The target is an AraC family transcriptional regulator from Streptococcus, possibly a single domain of it.

Target sequence: MIKEFNATVRYLESVLESEIDEREFLRISGYSVPMFSRLFSILTDMSLSEYVRLRKLTRAAMDIREGQAKIIDIALKYGYESSDSFAFAFKQFHQISPSQVRKGLPFKVLLPLQLSLTIQGGKEMDVRIEKKVGFTVAGLLRTAISNEVCPQVWEGTILMKS

Starting binder, an 88-residue minibinder: GYSDPDLEILSASEPLYYDVDGELWEAISYKVRDKETGEESLVIHYRNLDNPDAPTFNFQPSLKKPYSKESIEKTLPIILEIYRELKQ

The two are predicted to dock like this:
Amino acid sequence: MIKEFNATVRYLESVLESEIDEREFLRISGYSVPMFSRLFSILTDMSLSEYVRLRKLTRAAMDIREGQAKIIDIALKYGYESSDSFAFAFKQFHQISPSQVRKGLPFKVLLPLQLSLTIQGGKEMDVRIEKKVGFTVAGLLRTAISNEVCPQVWEGTILMKS
Amino acid sequence: GYSDPDLEILSASEPLYYDVDGELWEAISYKVRDKETGEESLVIHYRNLDNPDAPTFNFQPSLKKPYSKESIEKTLPIILEIYRELKQ
Repeated sequence: MIKEFNATVRYLESVLESEIDEREFLRISGYSVPMFSRLFSILTDMSLSEYVRLRKLTRAAMDIREGQAKIIDIALKYGYESSDSFAFAFKQFHQISPSQVRKGLPFKVLLPLQLSLTIQGGKEMDVRIEKKVGFTVAGLLRTAISNEVCPQVWEGTILMKS
Repeated sequence: GYSDPDLEILSASEPLYYDVDGELWEAISYKVRDKETGEESLVIHYRNLDNPDAPTFNFQPSLKKPYSKESIEKTLPIILEIYRELKQ
């Protein structure tokens, strides 16, 4: 279960720019999207839809910082119908506008979720199913520049310095 | 009590208690800091109060927020199912 959960989170990351293939989702997770959404909410205390939305906004900020693509093209890439709807959602999460991110101001990073379970004691002794640390490439690039403001840390995120 | 040599405990929640299959379980949420990296995280510690030979479980999501009481309660049966699968 926990391995399948983490694999499903990795799959969701790979389709942030596209739509979920429900057959592939069932194969990877062992659950329908509605059932997995319920499981996700219990295990993470966050709705799956909110998680995906914030991951898209994180990736969008990285795209803005790393390249020269127009804001409207980035908005369309992540499923927004217009620059205005994108800019509103973007500012609600990042606290700054897409144009401010392009100018080098800090943005929030929600890292991909990964669950860990440690089992201790009893006859079966300690079992560690999984532990990993996640980073964003864009965070590393920005924190290397001495006159830039570092990305702000949001819950489940880290501040990258180099 | 919960402890980990690599983690500093910053705070602990009030205990919550659940009956699972006729046995009493205790759940406590801990805010912890990794002693090497300084990274803060949440650990939910589950302990069987009726069976001292049962293992304890430390569940670590990546989020820093305390979990709702409902999520803490509903997570325990899922953890027990995972544990049963590992023993087979």

All structures and binding outcomes described here come from computation, and none from experiment.

What does F57I do in the binder's fifth strand?

Prediction: The mutation is deleterious. It trades an aromatic ring for a smaller, branched hydrophobic side chain. Neither the starting design nor the variant can be placed reliably on the target, so no particular contact can be blamed. The starting design remains the parent, the best design so far, on which each round builds.

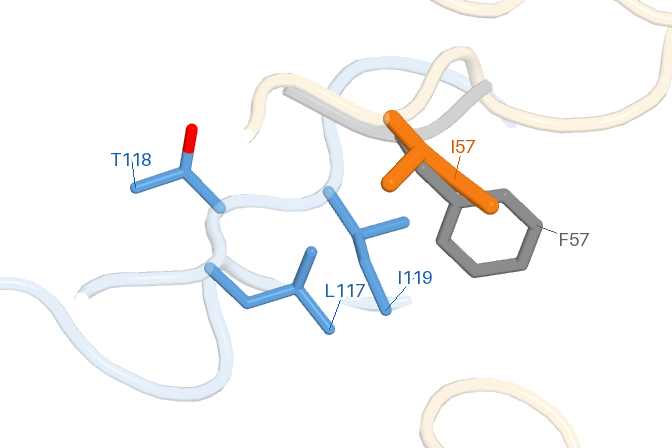
F57I near target Leu117, Thr118 and Ile119, with the old side chain gray, the new one orange and target residues blue. The close-ups each come from a single predicted structure, whose polar contacts are dashed; the text goes by what most predictions agree on, which may be fewer bonds.

What about F57W, a larger ring at the same position?

Prediction: This is also deleterious, and the binder's placement is still uncertain. Phenylalanine may fit here better than either a smaller or a larger hydrophobic residue, though no dependable contacts support that inference. Phe57 stays.

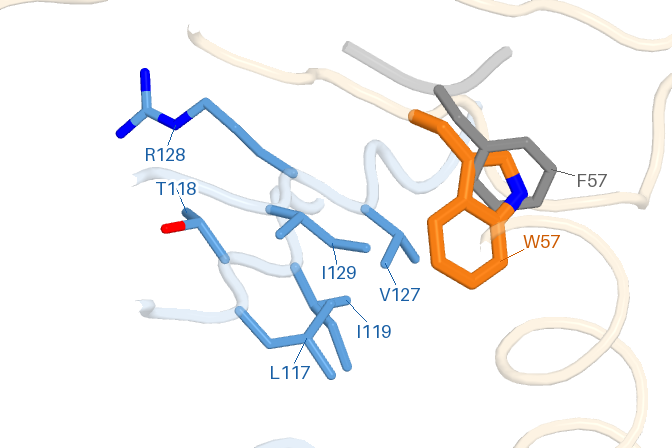
F57W near target Leu117 to Ile119 and Val127 to Ile129.

How does T75F fare in the binder's helix?

Prediction: A deleterious effect is expected. Phenylalanine adds hydrophobic bulk and removes a hydroxyl that can form hydrogen bonds, but with the binding mode unresolved before and after, the cause is unknown. The parent keeps Thr75.

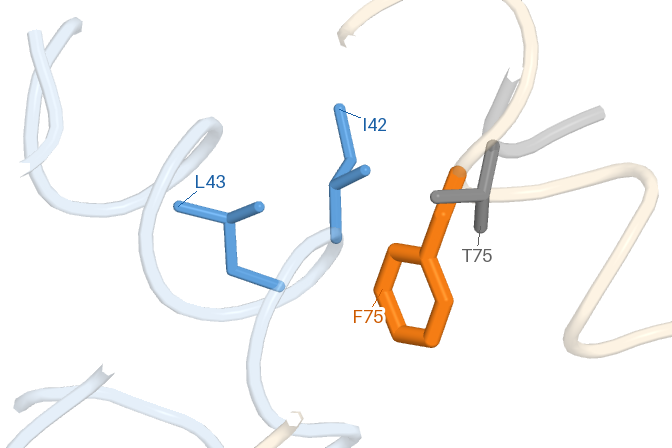
T75F near target Ile42 and Leu43, with the old binder laid onto the new pose.

What happens with P66I, in the loop between the fifth strand and the helix?

Prediction: The change is deleterious and is dropped. Replacing proline generally frees the backbone, which may be unhelpful in this loop. Neither design docks convincingly enough for contacts to explain the result.

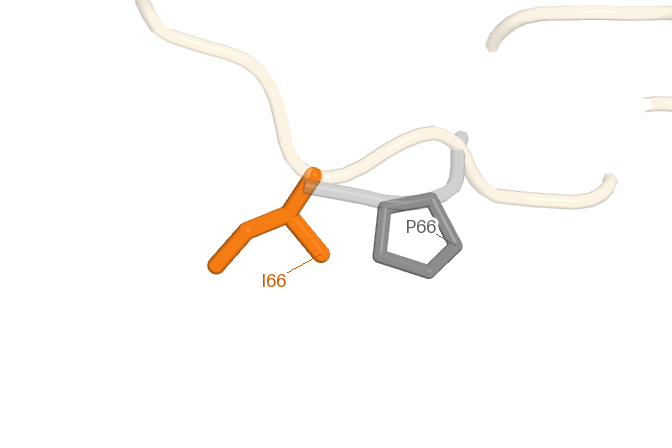
P66I, with no target residue close enough to be drawn.

Does T56I, in the fifth strand, make a difference?

Prediction: It is neutral. Threonine and isoleucine are both beta-branched and comfortable in strands, and exchanging the hydroxyl for more hydrocarbon leaves the binder's position just as uncertain. The parent is unchanged.

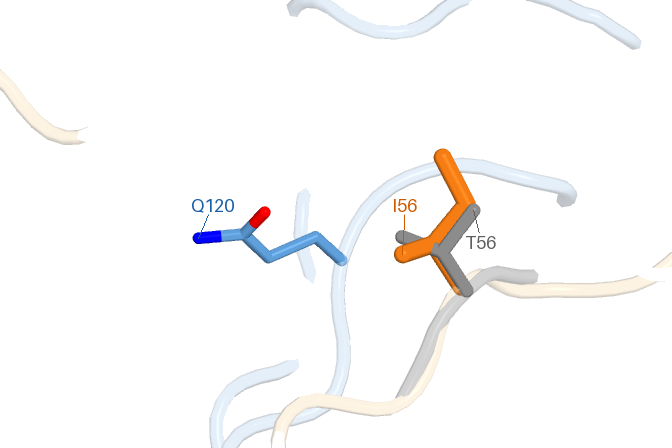
T56I near target Gln120.

What comes of combining K65H and S68R in the loop before the helix?

Prediction: Together they are deleterious, and neither is kept. The pair effectively moves a long, positive side chain from position 65 to 68. No trustworthy interface appears, and the two effects cannot be separated.

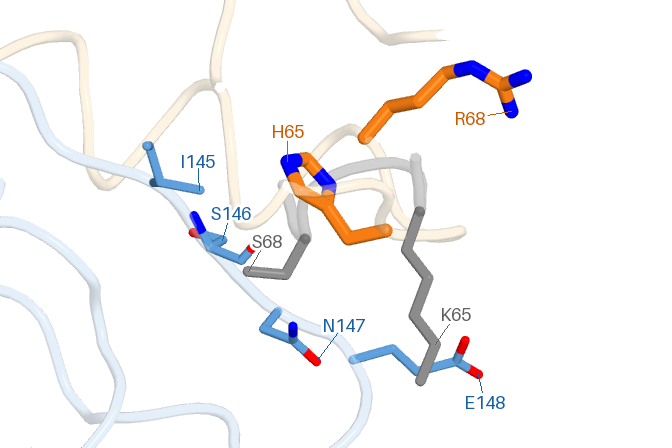
K65H and S68R near target Ile145, Ser146, Asn147 and Glu148, with the old binder laid onto the new pose.

And Y67R, in that same loop?

Prediction: The mutation is beneficial, and the variant becomes the parent. With Tyr67 the binder had no credible placement, and now it has one. Arg67 hydrogen-bonds to the backbone of target Ile42 and Leu43 and rests against target Thr44 and Asp45. These residues mark the end of a target helix, where backbone carbonyls are typically left without partners. Arginine's positive, donor-rich tip suits such a site and plausibly anchors the binder.

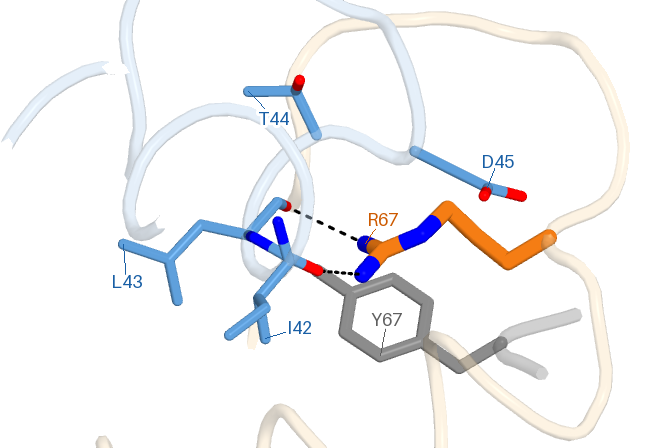
Y67R with target Ile42, Leu43, Thr44 and Asp45.

What is the effect of S71N, in the binder's helix?

Prediction: It is deleterious. Ser71 hydrogen-bonds to the backbone of target Ile42 and nestles against target Asp45, while Asn71 keeps the bond but loses the Asp45 contact. The binder shifts, and although its Glu81 and Glu85 gain contacts with target Met1, these do not compensate. The site may be too snug for anything much larger than serine, which is retained.

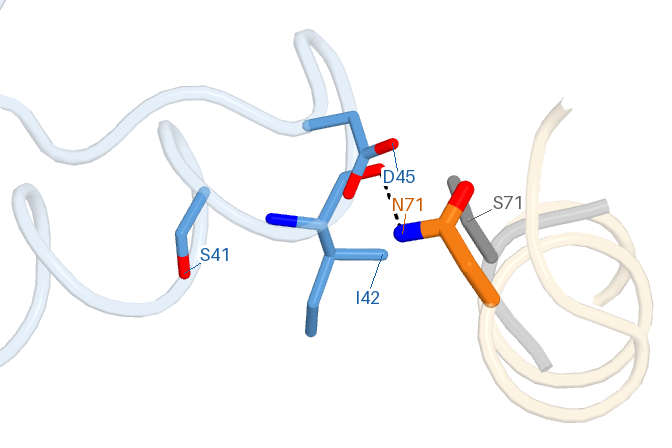
S71N with target Ser41, Ile42 and Asp45.

How do S71L and E85F, both in the helix, work together?

Prediction: The pair is strongly deleterious and is discarded. In the parent, Ser71 engages target Ile42 and Asp45, while Glu85 only grazes target Met1. The variant no longer has a reliable binding mode. Leucine is bulkier than serine and cannot supply its side-chain hydrogen bond, making it a plausible cause, but Phe85 may share the blame.

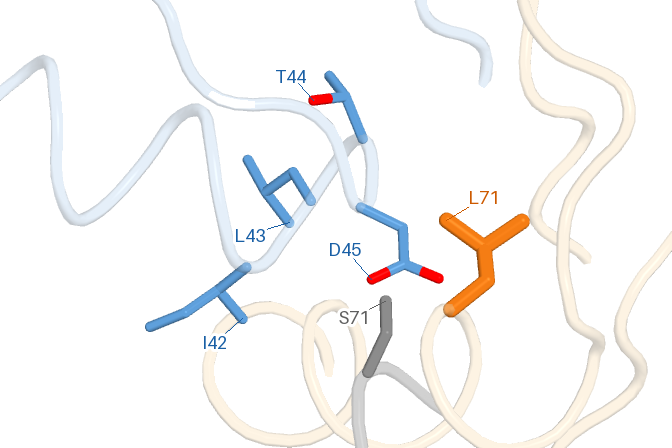
S71L with target Ile42, Leu43, Thr44 and Asp45, the variant laid onto the earlier design's pose.

What if the loop mutation A54L accompanies S71K in the helix?

Prediction: The effect is strongly deleterious, so the parent stands. Ala54's faint contact with target Gly122 and Ser71's contacts with target Ile42 and Asp45 give way to an uncertain placement. Lysine could in principle pair with that aspartate, but may simply be too long. All three replacements for Ser71 are larger and appear in poorer designs, though only asparagine is tested alone, and Leu54 could contribute here.

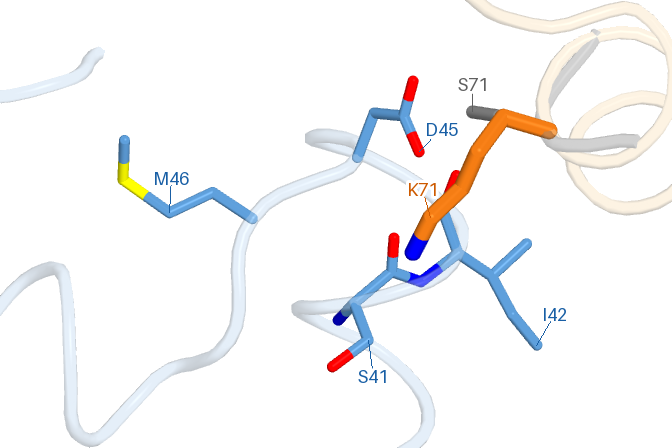
S71K with target Ser41, Ile42, Asp45 and Met46, the variant laid onto the earlier design's pose.

How does the helix respond to K74R?

Prediction: This mutation is strongly deleterious and is not kept. Lys74 lies against target Ile42, whereas with Arg74 the model cannot settle on a complex. The charge is the same, so shape may matter: lysine's slender chain might fit beside isoleucine where a broad guanidinium group does not. The contacts alone do not explain so large a loss.

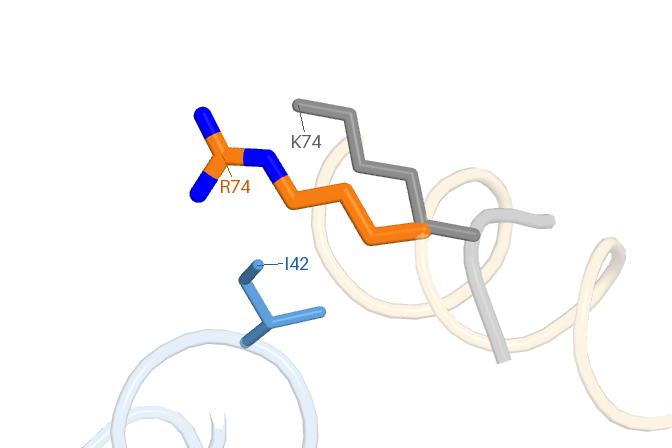
K74R near target Ile42.

What does the same exchange do in the loop, as K65R?

Prediction: Here it is beneficial, and Arg65 joins Arg67 in the parent. Lys65 merely brushes target Met46, while Arg65 hydrogen-bonds to the backbone of target Asp45 as the binder repositions. Arginine's longer reach and extra donors probably help it find that carbonyl. The value of a conservative substitution evidently depends on its surroundings.

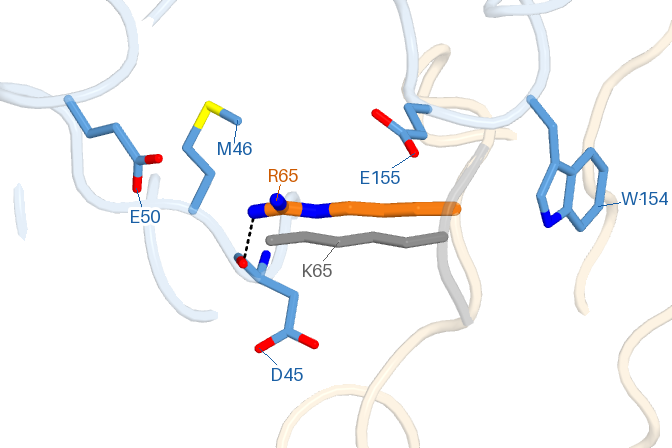
K65R with target Asp45, Met46, Glu50, Trp154 and Glu155.

What follows from P61S, at the end of the fifth strand?

Prediction: A strongly beneficial effect, and the mutation is carried forward. Pro61 lightly touches target Leu43, Leu113, Gln114 and Leu115, and Ser61 does the same except for Leu43. The gain appears next door, where binder Ser62 now hydrogen-bonds to the backbone of target Pro112 and pairs backbone to backbone with target Gln114. Proline restricts the chain and lacks an amide hydrogen, so removing it probably lets the binder's strand pair further along the target's. That seems to outweigh binder Leu63 losing contact with target Met46.

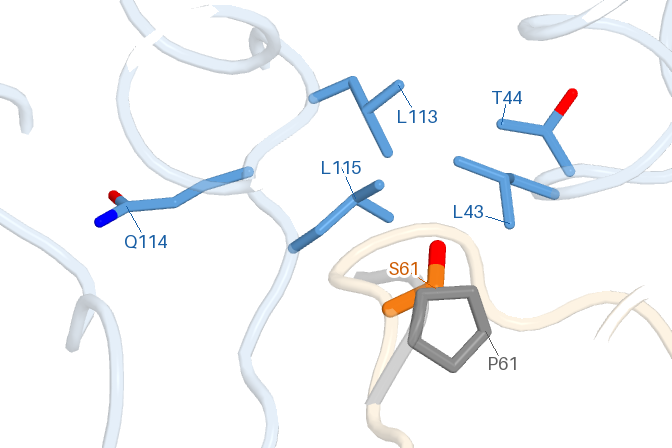
P61S with target Leu43, Thr44, Leu113, Gln114 and Leu115.

What about F59A in the fifth strand, together with L63I in the following loop?

Prediction: The combination is strongly deleterious, and both are left behind. Phe59 sits against target Leu43 and Leu115, but Ala59 only skims target Ser116 and Leu117. Ile63 preserves Leu63's contacts with target Thr44 and Leu113 and adds Met46.

The binder shifts. Its Ser62 gains packing with target Gln114, but its Asn58 loses a hydrogen bond to target Gln120, and its Ile82 leaves target Ile2 and Leu117. Removing the ring that bridges a target helix and strand is the likelier cause, though neither mutation is tested alone.

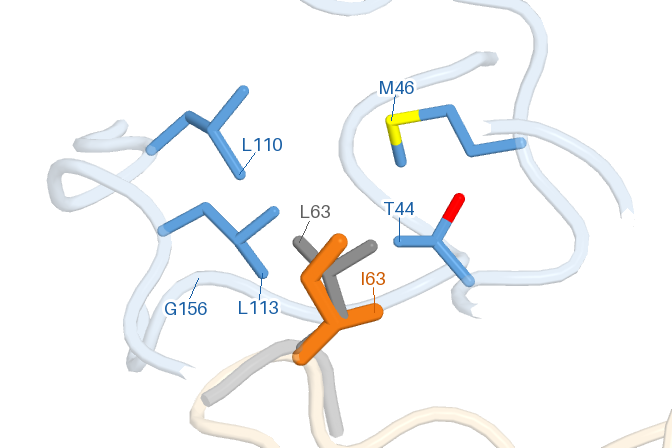
L63I with target Thr44, Met46, Leu110, Leu113 and Gly156.

How do K31L, in the third strand, and K64P, in the loop before the helix, affect the design?

Prediction: They are jointly beneficial, and both enter the parent. Neither position makes lasting contact with the target before or after, so the effect is probably indirect. The binder moves, bringing its Ser62 against target Gln114 and its Leu63 against target Leu110, while its Pro55 loses target Gly122 and its Asn58 loses the hydrogen bond to target Gln120. Proline may stiffen the loop, and leucine may stabilize the binder's sheet, but neither can be credited individually.

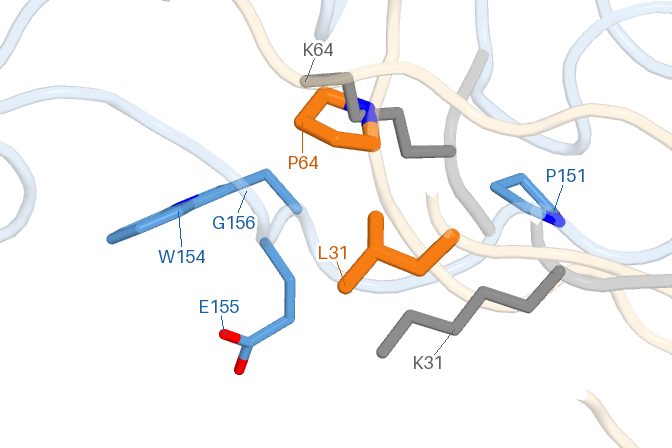
K64P and K31L near target Pro151, Trp154, Glu155 and Gly156.

What does P55K bring to the loop before the fifth strand?

Prediction: The change is neutral, so Pro55 stays. Like proline, Lys55 contacts target Ile119 and Gly121, and it adds hydrogen bonds to the backbone of target Gly121 and Glu124. With a shift in position, binder Asp4 and Glu39 form salt bridges to target Arg128 and Lys132 respectively, and binder Leu31 meets target Trp154. The contacts do not reveal why these additions bring no gain, although exposed polar interactions often barely repay the cost of displacing water.

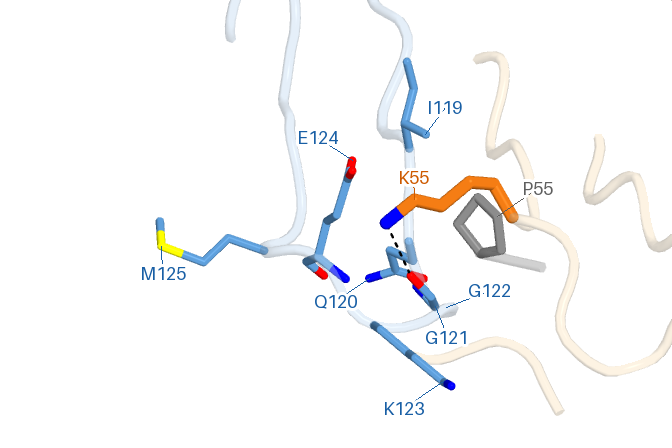
P55K with target residues Ile119 through Met125.

What is the result of pairing I78T and E85D in the helix?

Prediction: The pair is neutral and is not adopted. Ile78 contacts target Leu43 and Ala144, while the smaller, more polar Thr78 contacts target Leu43 and Met1. Position 85 has no persistent target partner with either acid. As the binder shifts, its Asp4 gains a salt bridge to target Arg128 and its Glu39 a hydrogen bond to the backbone of target Phe135. Meanwhile binder Arg67 loses packing with target Asp45, and binder Thr75 with target Leu43. The gains and losses may cancel.

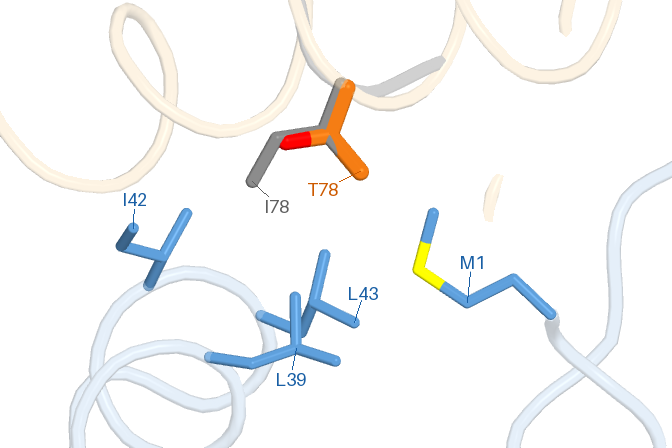
I78T with target Met1, Leu39, Ile42 and Leu43, the old binder laid onto the new pose.

What does E39D do in the binder's fourth strand?

Prediction: Its effect is neutral, and Glu39 is retained. Glutamate leans on target Leu111, whereas the shorter aspartate forms a salt bridge with target Arg142. The binder shifts so that its Pro55 reaches target Gly122 and its Phe59 reaches target Leu117, but its Leu63 loses target Leu110. This looks like an even exchange of contacts.

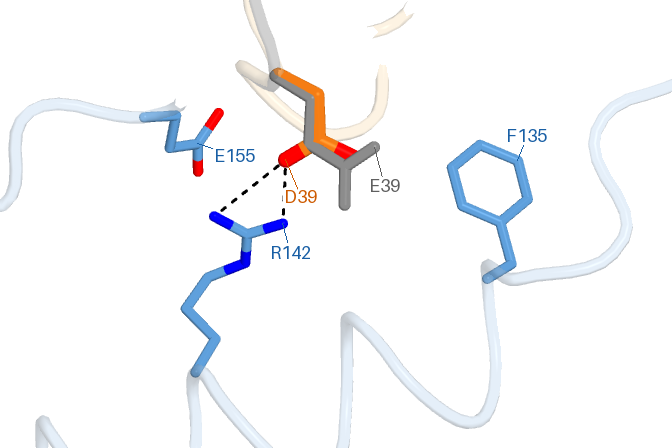
E39D with target Phe135, Arg142 and Glu155, the old binder laid onto the new pose.

Which design is best overall?

It is the one from the K31L and K64P round, which also carries Y67R, K65R and P61S. It is predicted to bind far better than the starting design, with a confidently modelled interface.

Final sequence: GYSDPDLEILSASEPLYYDVDGELWEAISYLVRDKETGEESLVIHYRNLDNPDAPTFNFQSSLPRPRSKESIEKTLPIILEIYRELKQ

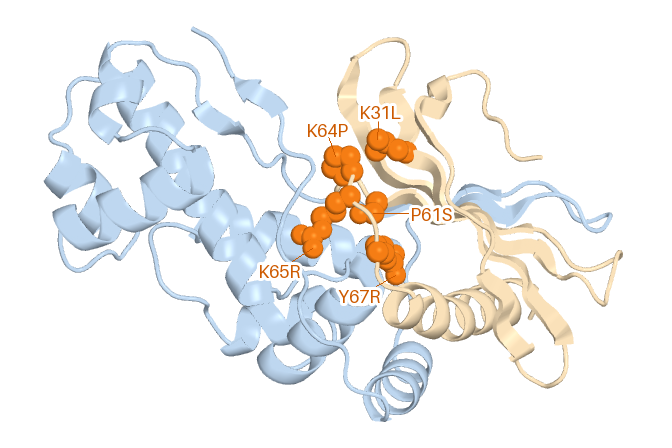
The whole final complex, with the target pale blue, the binder pale orange and side chains that differ from the start as orange spheres.

What does this target want from a binder?

The predictions favor a strand that pairs with the target's strand from Gln114 to Gln120, through the backbones of binder Thr56, Asn58, Gln60 and Ser62. Serine is preferred to proline at binder position 61, while proline is accommodated at 64 in the adjoining loop.

They also favor hydrophobic side chains alongside that pairing. Binder Phe57 covers target Leu117 and Ile119, Phe59 bridges target Leu43 and Leu115, and Leu63 meets target Met46, Leu110 and Leu113. From the binder's helix, Ile78, Ile79, Ile82 and Tyr83 extend this surface over the target's N-terminus, Leu43, Leu117, Ile119 and Ala144.

Around target Ile42 to Asp45, the predictions favor hydrogen-bond donors: long arginines at binder positions 65 and 67, and small hydroxyl-bearing residues at 68, 71 and 75, most of them addressing the target's backbone.

They argue against enlarging binder Ser71 or Thr75, replacing Lys74 with arginine, exchanging Phe57 for isoleucine or tryptophan, and probably shrinking Phe59. Extra salt bridges and hydrogen bonds at the edges of the interface bring no predicted advantage in these rounds.